# Side-chain replacements in a minibinder against 2-iminobutanoate/2-iminopropanoate deaminase

The starting design was a 71-residue minibinder that set its first strand and second helix against a mostly helical patch of 2-iminobutanoate/2-iminopropanoate deaminase from Alphaproteobacteria. All structures and effects on binding described here are plausible estimates from structure prediction, not measurements.

Target sequence: MTNIYRNPENSYSLRSVEVPTDSRMLFISGQTATDKDGNTPSDPDIQADIVYKKIIESLDQAGMTKEDLVKTNVYITDPKYTPSVYKAGQKYNPNSKQAGTLVYVKALASPEVFIEIEAIAAKK

Starting binder sequence: GYVNFFAIIKAKQGSIEFSFENVRSAEELKEKYLKAVEKAREKYGDEENEDYIYVTDFIKSMYEVFLPKFQ

A model of the two together, with the target as the first chain:
């Protein structure tokens, strides 16, 4: 039994994704574009690119791919960063089939961080 | 291609909804883009209004993001 995807024709994300109980689950912590030296690029397009790359890297480490994503939560500090998120999403996951949430928040971990994405993946 | 997108844009003076609902062609995308800009103009006026600029910059950016889905 595989994931059940519902209402794919009516949104930029699905209404729901149902995961079978015998699946293995991956919970990906919120990713930002901050590097290990604490530097964050000032370009929101670059930030979105880095965030998606880190999510894909996490999937790869678990033997999964972008097709195994079942949920993403996107947090941005200003609506103007929405196009950057969508541009990166279309680049790294053009046929996405996941449930999704995007919200505007007052702040993230530091003022230089505009975008944070957490994700859940599931695979048999 | 296919696009189905909805947003509420919170400006300084109220909010405005816009969508690219069930778009299946570049022509439909352009039609909805132009209608969204017109709706912003009706609510916020013109390029002298900061909310008009903010809202239409968002709408234009999303139009440009989605246009390549139709080649």
């Amino acid at each position: 039994m595989t994931n059940i995807y519902r209402n794919p024709e009516n949104s930029y994300s699905l209404r729901s994704v149902e995961v079978p109980t015998d699946s293995r689950m991956l919970f990906i912590s919120g990713q930002t574009a901050t590097d290990k030296d604490g530097n964050t690029p000032s370009d929101p397009d670059i930030q979105a690119d880095i965030v998606y790359k880190k999510i894909i890297e996490s999937l790869d480490q678990a033997g999964m791919t972008k097709e195994d994503l079942v949920k993403t939560n996107v947090y941005i500090t200003d609506p103007k960063y929405t196009p950057s998120v969508y541009k990166a999403g279309q680049k790294y996951n053009p046929n996405s089939k996941q449930a999704g949430t995007l919200v505007y928040v007052k702040a993230l971990a530091s003022p230089e961080v505009f975008i944070e994405i957490e994700a859940i993946a599931a695979k048999k | 291609g296919y696009v189905n997108f909805f947003a509420i844009i919170k400006a300084k003076q109220g909010s405005i909804e816009f969508s690219f609902e069930n778009v299946r062609s570049a022509e439909e995308l352009k039609e909805k883009y132009l209608k969204a800009v017109e709706k912003a103009r009706e609510k916020y006026g013109d390029e002298e209004n900061e909310d008009y600029i903010y809202v239409t910059d968002f709408i234009k950016s999303m139009y440009e993001v989605f246009l390549p889905k139709f080649q």

Along the binder's second helix, Y54 hydrogen-bonded to target D78, while F58, S61, M62, V65 and F66 together covered target P79, T82, P83 and Y86. The backbone of binder V65 also formed a hydrogen bond with target Q90. On the first strand, binder F5 lay against target T82 and Y86, and the preceding loop residue, N4, met target N10.

## 1. K10P

Replacing K10 with proline in the binder's first strand gave a variant that scored above the starting design. The lysine had kept no stable contact with the target, whereas the proline rested against target P79 and Y104. A compact nonpolar ring probably suited these two rings better than a flexible, charged chain did. This variant became the running best.

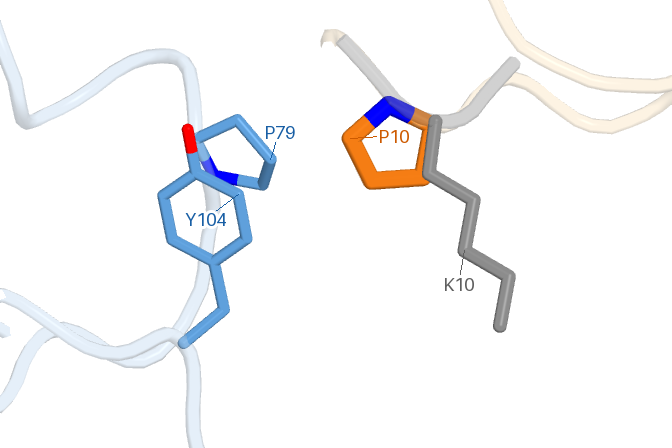
K10P beside target P79 and Y104, with the old side chain in gray, the new one in orange and target residues in blue. Here and below, any dashes link polar atoms that lie close in one sampled model; some don't hold up in repeat predictions, and the text doesn't count them.

## 2. A7M

A7M, on the same strand, came out behind the running best in the prediction. Alanine had only grazed target Y104, and methionine reached target T82. Binder K69 gained hydrogen bonds to target Q90 and the backbone of target P94, but binder Y54 lost its bond to target D78, and binder M62 and V65 lost contact with target T82 and P83, respectively. In this background, the larger side chain may have disturbed the seating of the helix. The replacement was not kept.

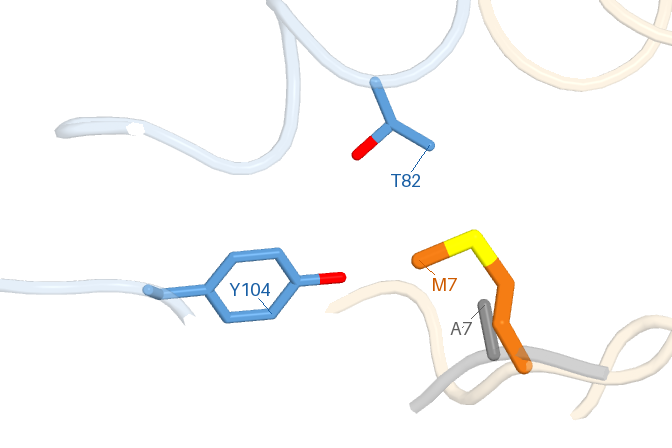
A7M with target T82 and Y104.

## 3. Y54D

The modelled interface deteriorated with Y54D in the binder's second helix. Tyrosine had hydrogen-bonded to target D78 and lain against target D78, P79 and K80, while aspartate made no lasting contact. It was probably too short to span the gap, and its negative charge would be a poor match for target D78. Y54 was retained.

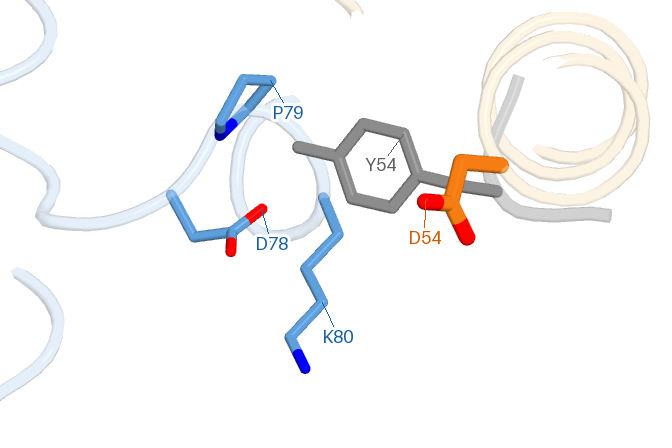
Y54D with target D78, P79 and K80.

## 4. F66Y

F66Y, late in the second helix, scored about level with the running best. Phenylalanine had touched target Y86, and tyrosine met target Y12 and Q90 instead. Adding the hydroxyl seemed to exchange one contact for others of similar worth, and F66 stayed.

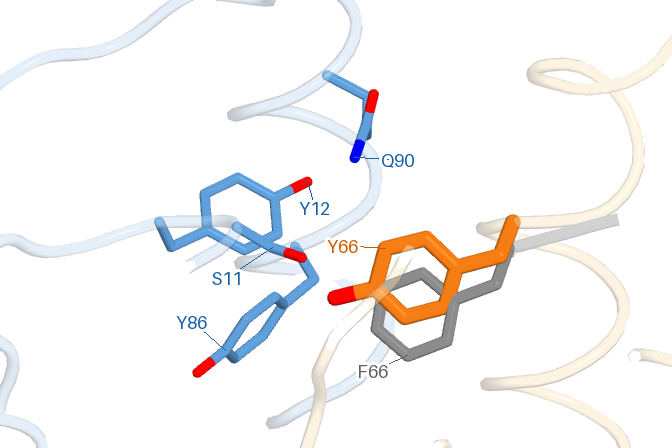
F66Y among target S11, Y12, Y86 and Q90.

## 5. F5M

The first-strand replacement F5M was computed to be unfavorable. The phenylalanine ring had leaned on target Y86, but methionine found no consistent partner. A flat, rigid ring presumably held against the target tyrosine more readily than a flexible chain, even a hydrophobic one. The running best kept F5.

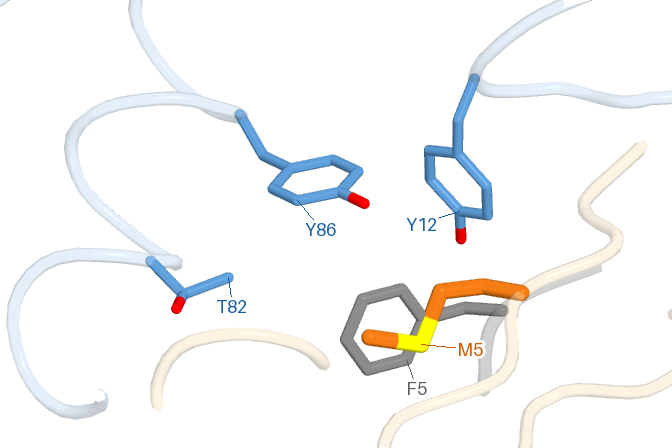
F5M near target Y12, T82 and Y86.

## 6. F58I

With F58I in the second helix, the modelled interface improved greatly. Phenylalanine had contacted target P79 and T82; isoleucine stayed on P79 and met target K80 in place of T82. The smaller, branched side chain may have fitted more comfortably against the start of the target helix, although this modest shift in contacts does not explain the size of the gain. F58I joined K10P in the running best.

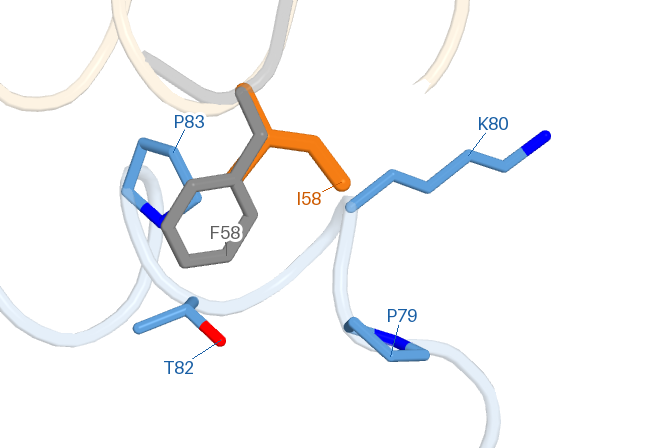
F58I against target P79, K80, T82 and P83.

## 7. A7M

A7M, now made in the design carrying P10 and I58, came out ahead in the prediction. Alanine had no regular target contact here, whereas methionine lay across target P79 and T82, without the losses along the binder helix seen in variant 2.

The two backgrounds differed only at binder position 58, so the value of methionine depended on that residue. F58 had touched the same two target residues, and its replacement by isoleucine plausibly left room for a side chain arriving from the strand. A7M was carried forward with K10P and F58I.

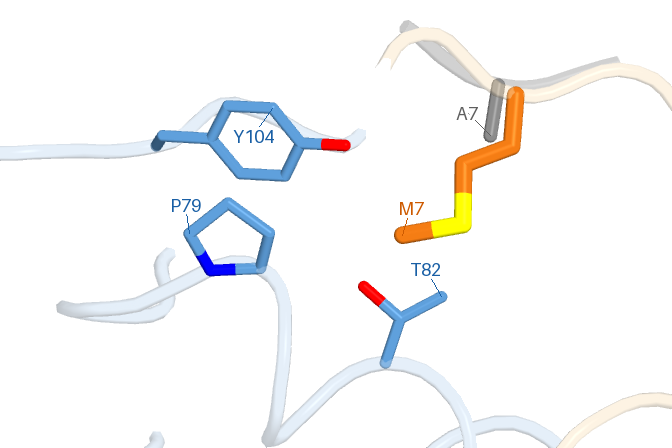
A7M with target P79, T82 and Y104.

## 8. F66W

F66W left the prediction essentially unchanged. Tryptophan preserved the phenylalanine's contact with target Y86 and extended to target S11 and Q90, but the backbone of binder V65 lost its hydrogen bond to Q90. The wider coverage and the lost bond may have offset each other. The larger ring was not adopted.

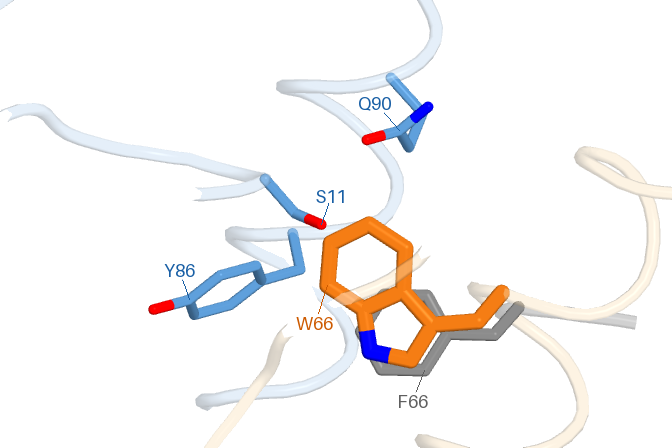
F66W beside target S11, Y86 and Q90.

## 9. I8D

I8D, in the first strand, was computed to be roughly neutral. Both isoleucine and aspartate hydrogen-bonded to target Y104 through their own backbone. Such a bond does not require a particular side chain, which probably explains why even a new charge was tolerated. I8 remained.

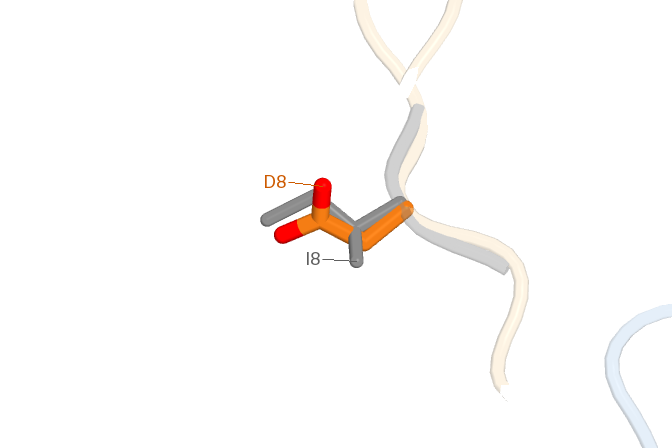
I8D, with no target residue close enough to be drawn.

## 10. I9L

The I9L variant scored below the running best. Either side chain at this strand position only brushed target P79, and binder I58 gained a contact with target P83, so the contacts do not account for the decline. One possibility is that the β-branched isoleucine, which generally favors strands, supported the binder's own structure better. I9 was kept.

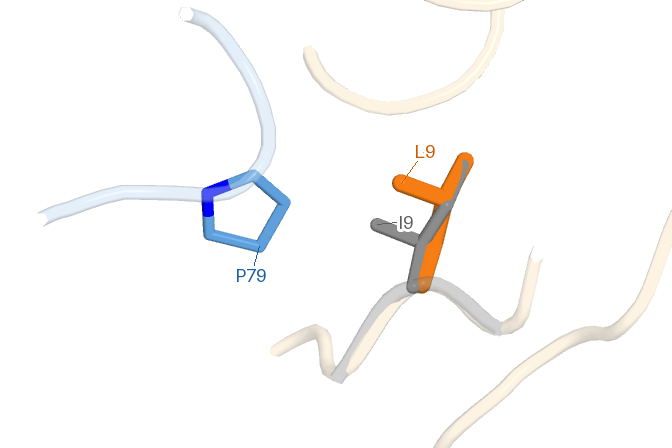
I9L near target P79.

## 11. I8M

I8M came out about even with the running best and was not carried forward. Methionine maintained the backbone hydrogen bond to target Y104, as isoleucine and aspartate had. Similar results from three such different residues suggested that this position served the interface mainly through its main chain.

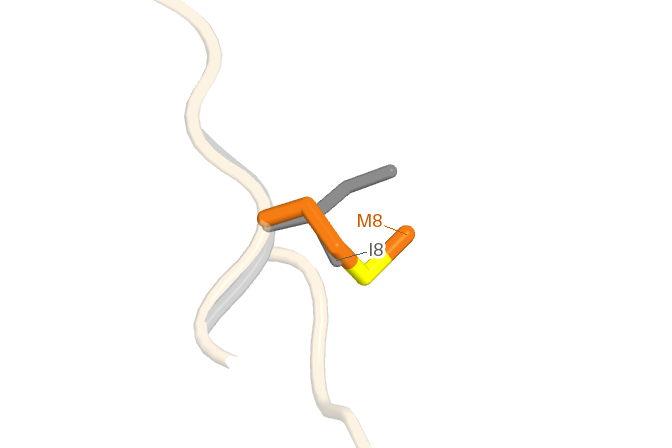
I8M, with no target residue within drawing distance.

## 12. K69T

The modelled interface neither improved nor deteriorated appreciably with K69T, near the end of the second helix. Lysine had lain alongside target Q90, which the shorter threonine scarcely reached. That peripheral contact apparently contributed little. The running best was unchanged.

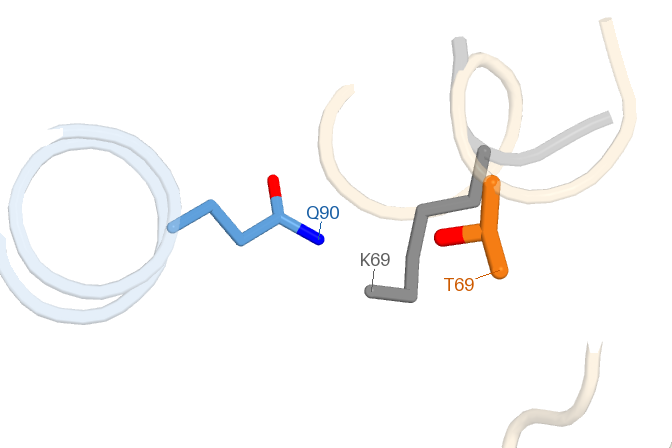
K69T with target Q90.

## 13. K69S

K69S scored about the same as the running best. Serine, like threonine, gave up most of the lysine's contact with target Q90, suggesting that neither length nor positive charge was needed here. Lysine stayed in place.

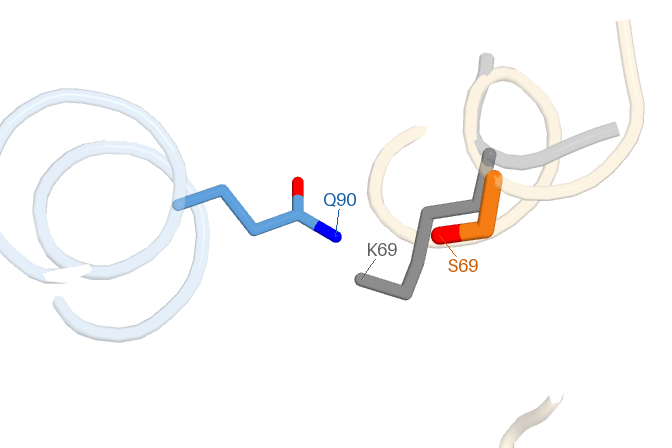
K69S beside target Q90.

## 14. M7R

M7R was computed to be unfavorable. Arginine left the methionine's site on target P79 and T82 for target L102 and Y104, touching both and hydrogen-bonding to Y104 and the backbone of L102. Binder F5 gained contact with target Y12, while binder F66 lost target Y86. The new polar bonds apparently did not repay the lost nonpolar packing, and M7 was retained.

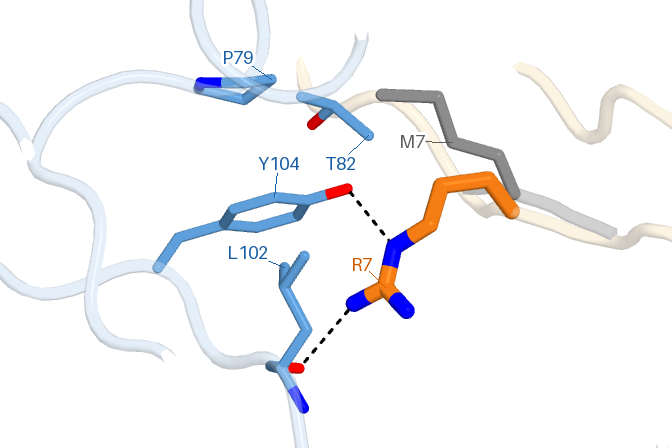
M7R among target P79, T82, L102 and Y104.

## 15. K69N

K69N made no clear difference to the prediction. Asparagine formed a hydrogen bond with target Q90, where lysine had simply rested against it. Two amides pair readily, but at the edge of an interface water competes for both, which may have left little net benefit. The replacement was not taken up.

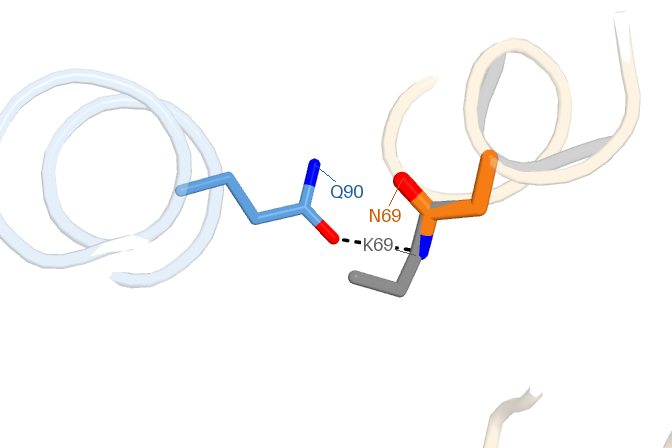
K69N with target Q90.

## 16. V65Q

V65Q, in the second helix, fell far behind the running best in the prediction. Valine had nestled among target P83, Y86 and K87, with its backbone hydrogen-bonded to target Q90. Glutamine still touched P83 and K87 and hydrogen-bonded to the target backbone there, but gave up the Y86 contact and the Q90 bond.

Binder F66 also lost target Y86, although binder N4 gained contact with target N10 and binder K69 bonded to target Q90. A longer, polar side chain in a space suited to valine probably disrupted the packing around the target tyrosine. V65 was kept.

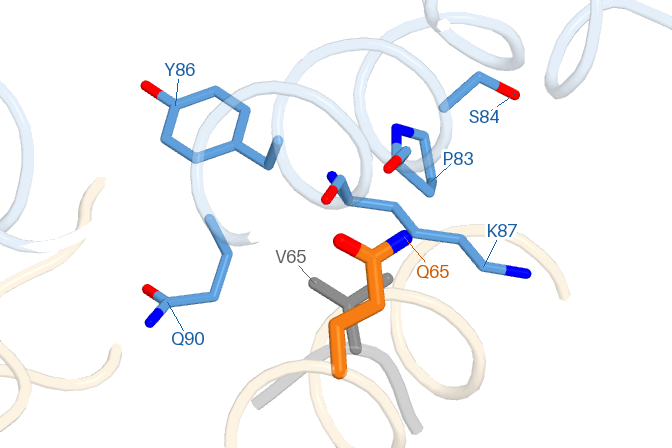
V65Q against target P83, S84, Y86, K87 and Q90.

## 17. M7K

With M7K, the modelled interface deteriorated. Lysine lost the methionine's contacts with target P79 and T82 and only skimmed target Y86, L102 and Y104. As with arginine, a long chain with a charged tip seemed ill suited to this largely nonpolar site. M7 remained.

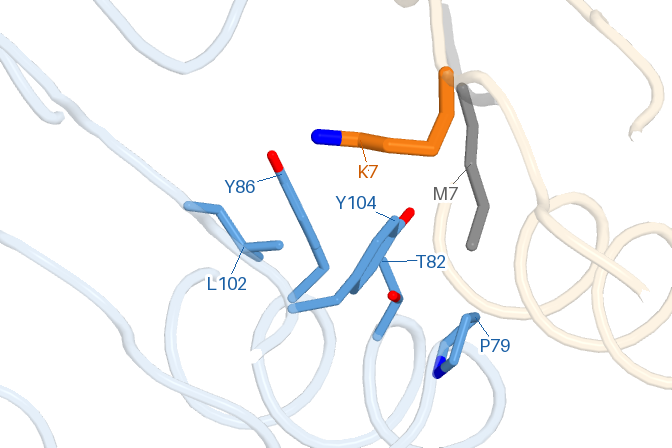
M7K with target P79, T82, Y86, L102 and Y104.

## The final design and what the predictions favored

The best design overall was variant 7, which combined A7M, K10P and F58I. It scored far above the starting design, and its interface was predicted with confidence.

Final binder sequence: GYVNFFMIIPAKQGSIEFSFENVRSAEELKEKYLKAVEKAREKYGDEENEDYIYVTDIIKSMYEVFLPKFQ

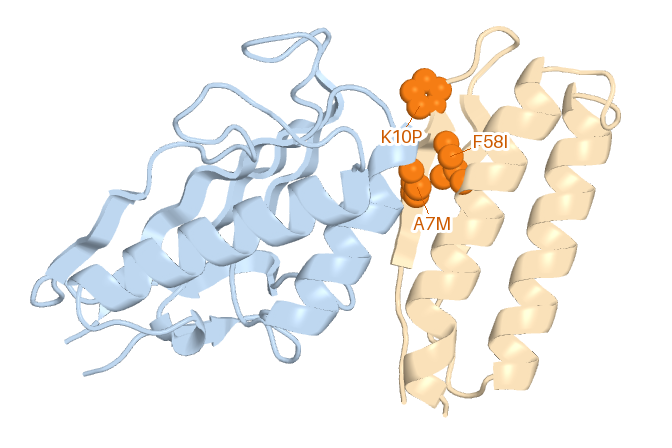
The whole final complex, with the target in pale blue, the binder in pale orange and the side chains that differ from the start as orange spheres.

The predictions favored a closely fitted nonpolar surface around target P79. On the binder, this meant proline at position 10 to bridge target P79 and Y104, isoleucine rather than phenylalanine at 58, and methionine at 7 to cover target P79 and T82. Methionine helped only once I58 was present, so these two positions are best considered together. Binder Y54 bordered the patch with a ring for packing and a hydrogen bond to target D78.

Farther along the target helix, the predictions favored an aromatic ring at binder position 5 against target Y86, and a small hydrophobic residue at 65 among target P83, Y86 and K87. Binder position 66 accepted all three aromatic residues tried, while 8 and 69 tolerated varied chemistry. Binder S61 and M62 also lay on the target helix, and the backbone of binder N4 bonded to target S11, but these positions were not varied.

The predictions disfavored positive charge at binder position 7, a short acid at 54, methionine at 5, leucine at 9 and, most strongly, glutamine at 65. No variant that added hydrogen bonds came out ahead, so the modelled preference of this target was for well-fitted nonpolar side chains over extra polar contacts.